# Mutating a minibinder against a NUDIX domain-containing protein

The target is a NUDIX domain-containing protein from Actinomycetes.

Target sequence: MWLRTVSHFPAYRGGMRTESAEFLAALPRKRMGSGALFVDESDRILLVEPTYKDHWEFPGGVVEADESPYATAVREIQEELGMAVTLGPLLVLDWIPPRGDHSEGVMLLFDGGVLTARTAAAIELQAEELRSWAWSDDAEIAQRLPDFMTRRALAARRARKLGATAYLEYGFPVG

Starting binder sequence: MTSILRKLKEELGISSSDAAEFLEDFGKDPEAALAKIFKKRGWSDDSEKSKALREAMDDRLFF

Structure prediction before any mutation:
């Protein structure tokens, strides 16, 4: 019984393309933000009030180079609220179109889960950039957020209840 | 460190007290706040540091 004991594969020689640093640097980019949705037992959402804007926002921040959006949300929440968190799944990805002189971007919201009153009472704001925080009901959400972020907040809360992830464009469901 | 504070303090060398004042001023009148800190830092309007500060604030206003 003759056995073939040799697998002859010629060494695959490098005609393989290597992506150059210049090619990669020229690819289009989108800026990213990342944060989390926290709720209380009444299904209100946690919003923060920045000192440098005229509207409120979700806890979170801009994704830095070589940092994942998940790591960004954890880091920003630790810094903004003094909370060490493990976040749940992605609730929302929202592509934000250019608006006047603001360019496009992508916002990701992860599930922060339910905060107990005790955990919320221990929040320590980063006072250099945040004036306040509050639990927000639907009327307060609409008052505190621009319309597209209000749609994002409500979609994120719904996605959390359904165990889903929503893809949005300017806060509108797509697909 | 938050991304906005890292950019102000570490990348742009702005002290903690100046960063907090700038952010509060920016919330009231963005162009006046920028003019004030450019003057305090000795940055011309078209310097790399002035451009970087404007870009950092534009990123924060987006989300």

All structures and binding effects here are computed estimates that experiments would have to confirm.

## 1. I4Y/F26A

The I4Y/F26A candidate was predicted to bind far less tightly than the starting binder. Both original side chains had packed against target Y52, and the candidate could not be placed reliably on the target. Crowding by tyrosine or loss of the phenylalanine ring could have been responsible. The starting binder remained the working design.

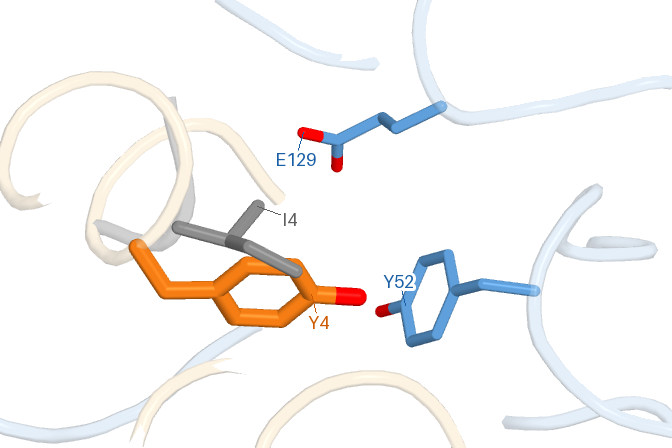
I4Y near target Y52 and E129, laid onto the earlier design's pose, with the old side chain gray, the new one orange and target residues blue. These views use one predicted model apiece and draw its polar contacts as dashes; a bond that most other predictions lack is treated as absent in the text.

## 2. L5V

In the model, L5V left the binder worse at binding, and it was dropped. In helix 1, leucine had rested against target Q126 and E128. Valine touched E128 and E129 instead, while binder M1 lost its backbone hydrogen bonds to target R75 and E79. The shorter, branched side chain may have shifted the binder's N-terminus.

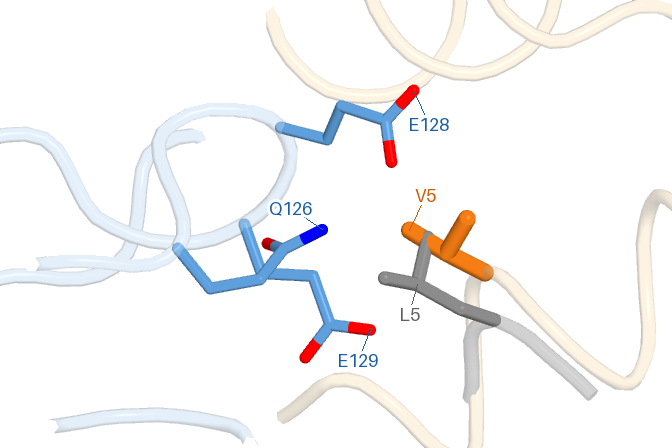
L5V with target Q126, E128 and E129.

## 3. L5D

The L5D mutation sharply reduced predicted affinity and was discarded. No dependable binding mode emerged. Aspartate probably removed leucine's nonpolar packing while bringing a negative charge close to target E128 and E129.

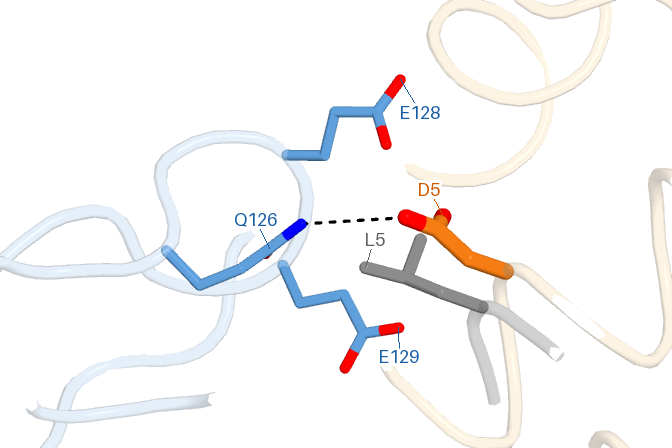
L5D with target Q126, E128 and E129.

## 4. I4L

With I4L, the computed strength of binding grew, and this candidate became the working design. Isoleucine in helix 1 had packed against target Y52. Leucine kept that contact and also reached target E129, as did the neighboring binder L5. Moving the side chain's branch one carbon outward apparently improved the fit without adding bulk.

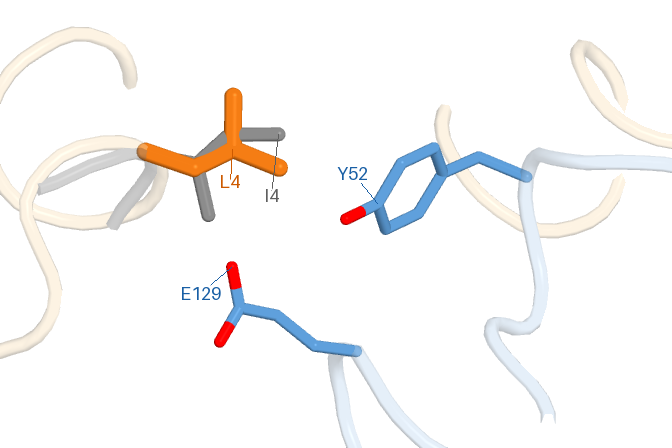
I4L with target Y52 and E129.

## 5. T2K/G27M

The T2K/G27M candidate was expected to bind far less strongly than the working design and was set aside. Binder T2 had nestled among target E76, E79 and E129, hydrogen-bonding to the last, while G27 had only grazed the target's T51–K53 loop. The new pose was too uncertain to interpret. Lysine suited the acidic surroundings in charge but perhaps not in shape, although methionine could also have been at fault.

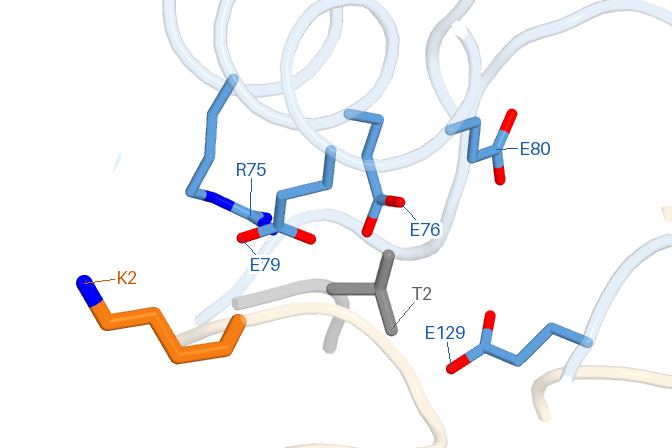
T2K with target R75, E76, E79, E80 and E129.

## 6. G27R

Predicted affinity improved after G27R, which was carried forward. Glycine in helix 2 had offered no side chain to the nearby target loop. Arginine lay along target T51, Y52 and K53 and formed a salt bridge with D54. These gains seemingly outweighed its closeness to the positive target R131 and some lost packing at binder T2, A20 and L23.

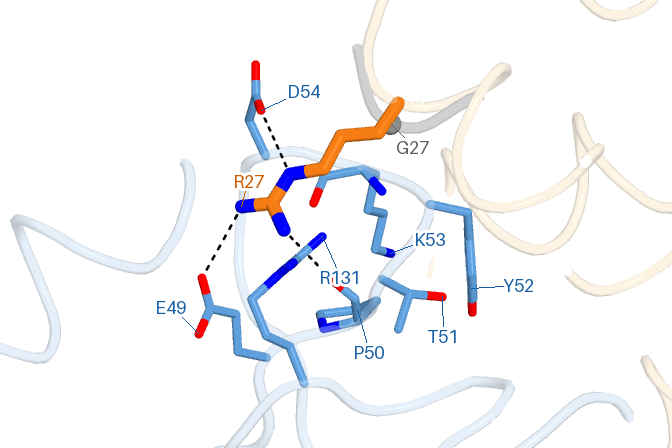
G27R with target E49, P50, T51, Y52, K53, D54 and R131.

## 7. E24P/R60K

The E24P/R60K candidate was predicted to bind much less tightly and was not kept. Binder E24 had formed a salt bridge with target R131, and binder R60 had engaged target Y52, K53 and E57. The model found no convincing arrangement for the new complex. Proline removes the charge and lacks the backbone NH that a helix needs, so damage to helix 2 was plausible, though the mutations were not separated.

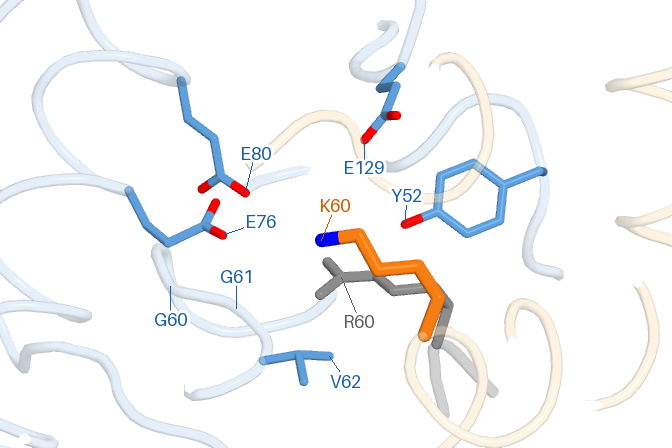
R60K with target Y52, G60, G61, V62, E76, E80 and E129.

## 8. L5E

In the model, L5E left the binder far worse at binding, so leucine stayed. It had been packing against target Q126, E128 and E129, whereas the glutamate candidate had no trustworthy pose. Extra length did not rescue an acidic side chain here, which pointed again to repulsion from the target's glutamates.

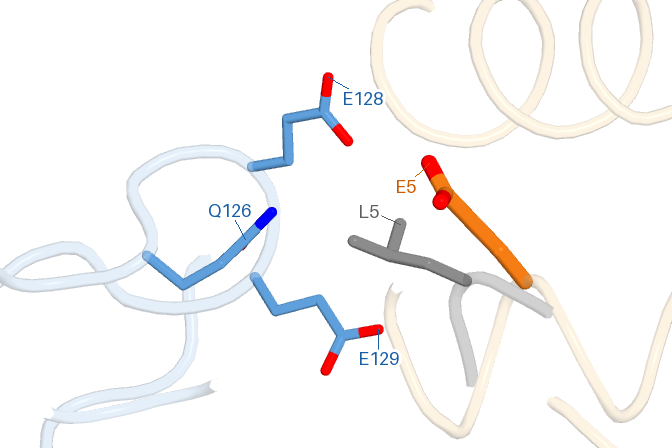
L5E with target Q126, E128 and E129.

## 9. E55Q

The E55Q mutation enhanced predicted affinity and joined the working design. Glutamate in helix 4 had made no lasting contact with the target, and glutamine merely brushed target R31. The contacts did not explain the gain. Removing a negative charge near binder D58 and D59 may have steadied the helix.

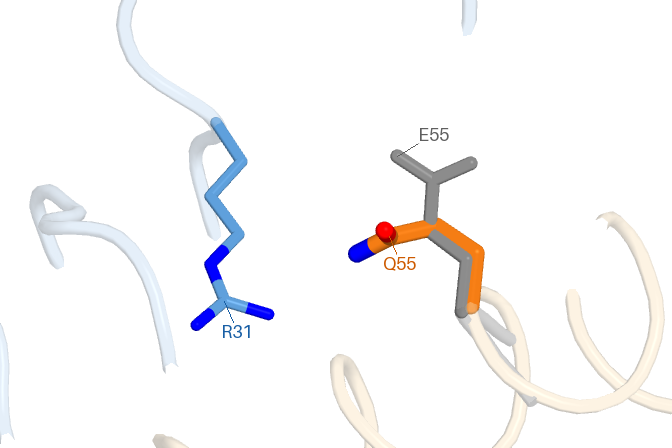
E55Q with target R31.

## 10. L61M

With L61M, the computed strength of binding held about steady, and leucine was retained. Both side chains leaned from helix 4 onto target K53. This modest contact seemed equally well served by either medium-sized nonpolar residue.

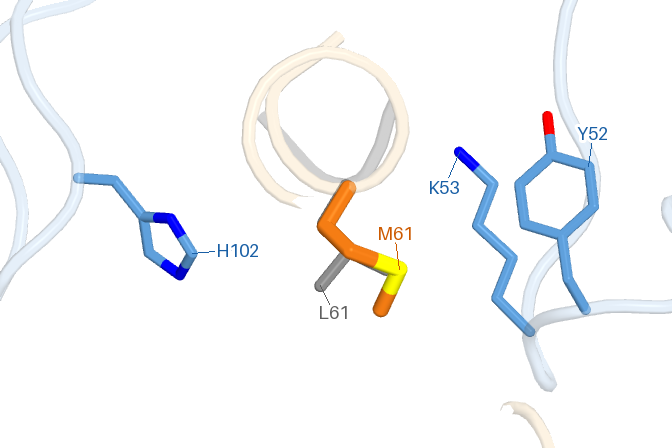
L61M with target Y52, K53 and H102.

## 11. F26L

The F26L candidate was expected to bind far less strongly and was rejected. Leucine in helix 2 still touched target Y52, as phenylalanine had. However, binder M1 lost its hydrogen bond to target R75, and binder S3 lost those to target V62 and E64. The aromatic ring may have supported the binder's own packing and so positioned its N-terminus, a role that alanine would also have struggled to fill.

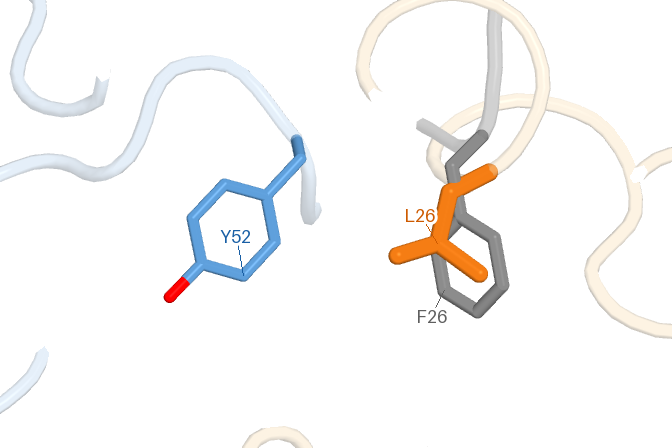
F26L with target Y52.

## 12. L4Y

Predicted affinity fell steeply after L4Y, and the working design was unchanged. Tyrosine gave up leucine's packing against target Y52 and E129, making only a backbone hydrogen bond to target E64. Binder M1 also let go of target R75 and E79. The long, hydroxyl-tipped ring apparently displaced the start of helix 1, and new salt bridges from binder R6 and K7 did not compensate.

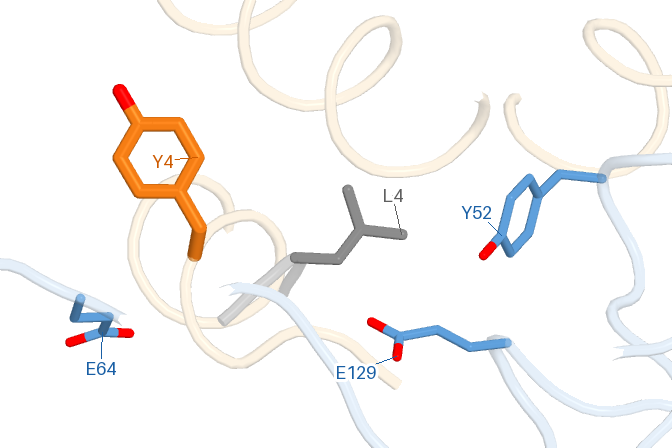
L4Y with target Y52, E64 and E129.

## 13. F62W

The F62W candidate was predicted to bind about as tightly as the working design and was not adopted. At the end of helix 4, phenylalanine had packed against target R31, I96 and H102–G105. Tryptophan traded target S103 and E104 for M32 and V106 and added a backbone hydrogen bond to R99. Meanwhile, binder F63 lost target R31 and M32, so the larger ring seemed mostly to redistribute the packing.

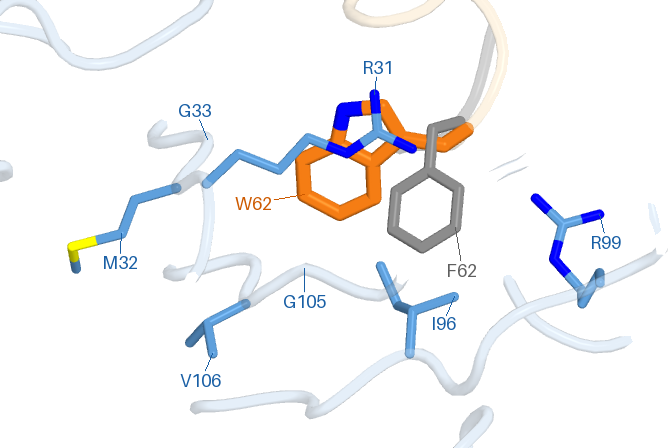
F62W with target R31, M32, G33, I96, R99, G105 and V106.

## 14. L4F/F63M

In the model, L4F/F63M left the binder no better or worse at binding, and neither mutation was kept. Phenylalanine at position 4 preserved the contacts with target Y52 and E129, hinting that tyrosine's difficulty had involved its hydroxyl. Methionine at the C-terminus held target G33, M107 and R152 but lost F63's wider packing, including I96 and V106. Binder R60 gained salt bridges to target E80 and E129. Gains and losses may have canceled.

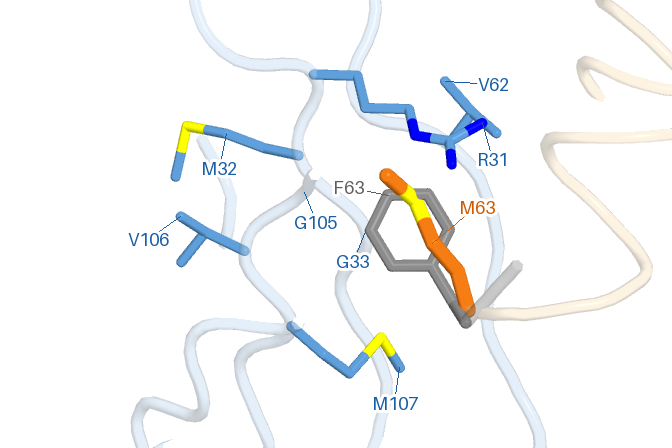
F63M with target R31, M32, G33, V62, G105, V106 and M107.

## 15. F62Y

The F62Y mutation reduced predicted affinity, so phenylalanine remained. Tyrosine touched target R99 and hydrogen-bonded to H102, but abandoned R31, I96 and S103–G105. Since the larger tryptophan had been tolerated, the likely problem was the hydroxyl, which is costly to bury and may have drawn the ring out of place.

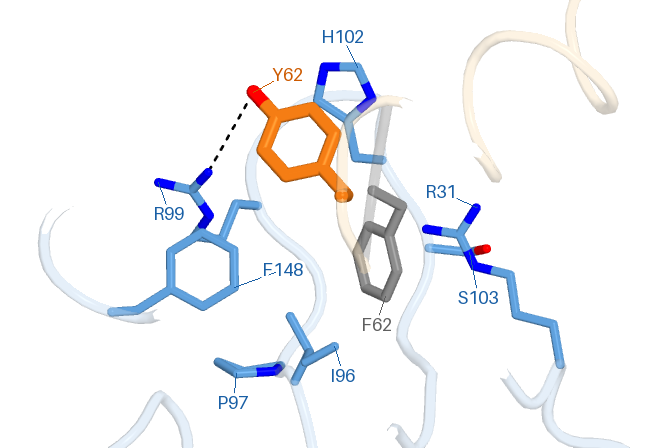
F62Y with target R31, I96, P97, R99, H102, S103 and F148.

## 16. R41Y/R60K

With R41Y/R60K, the computed strength of binding grew, and both mutations entered the working design. Position 41 in helix 3 had no persistent target contact before or after. Lysine at position 60 kept the packing against target Y52 and the backbone hydrogen bond to K53, but lost arginine's hydrogen bond to Y52 and salt bridge to E57. These contacts did not account for the gain, and neither mutation could be credited alone. Lysine's acceptability here did make proline the likelier culprit in E24P/R60K.

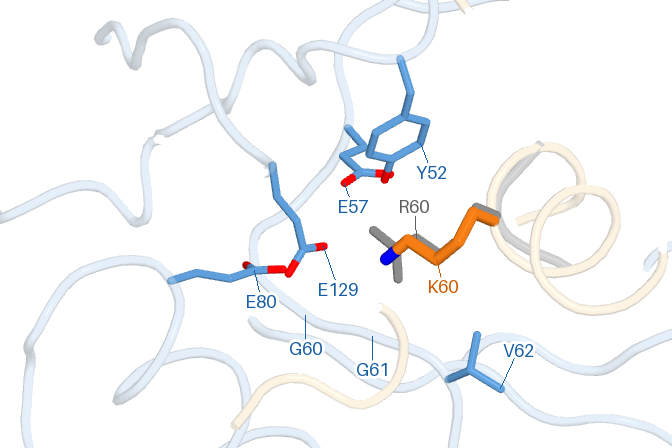
R60K with target Y52, E57, G60, G61, V62, E80 and E129.

## 17. F62M

The F62M candidate was expected to bind about as strongly as the working design, which stayed as it was. Methionine kept phenylalanine's contacts with target R31, I96, S103 and E104 while losing R99, H102 and G105. A flexible nonpolar chain apparently filled enough of the site to stand in for a ring.

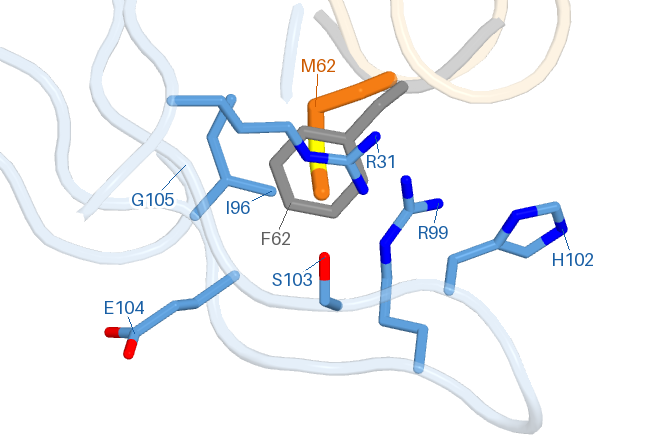
F62M with target R31, I96, R99, H102, S103, E104 and G105.

## The final design

The best design carried I4L/G27R/R41Y/E55Q/R60K. It was predicted to bind far better than the starting binder, with a confidently modelled interface.

Final binder sequence: MTSLLRKLKEELGISSSDAAEFLEDFRKDPEAALAKIFKKYGWSDDSEKSKALRQAMDDKLFF

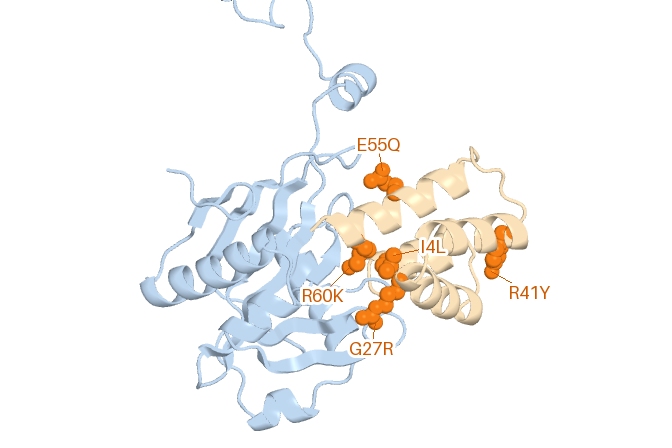
The final complex, with the target pale blue, the binder pale orange and side chains that differ from the start shown as orange spheres.

## What this target wants from a binder

At the binder's N-terminus, the predictions favored preserving the hydrogen bonds from M1, T2 and S3 to target V62, E64, R75, E76, E79 and E129. Losing some of these bonds repeatedly accompanied weaker predicted binding. Leucine suited position 4, against target Y52 and E129, and position 5, beside target Q126, E128 and E129. They disfavored tyrosine at 4, and valine and especially acidic residues at 5.

In helix 2, the predictions favored phenylalanine at 26 against target Y52, where leucine was a poor substitute. They also favored arginine at 27, which in the final model paired with target E49 and D54. Binder E24 kept its salt bridge to target R131, and proline there was suspect.

At the C-terminal end, binder D58 and D59 paired with target R31, while F62 and F63 covered the surface around target R31, I96, G105 and M107. The predictions accepted phenylalanine, tryptophan or methionine at 62 but disfavored tyrosine, and accepted leucine or methionine at 61. They also favored glutamine at 55 and the Y41/K60 pair, for reasons the contacts left open.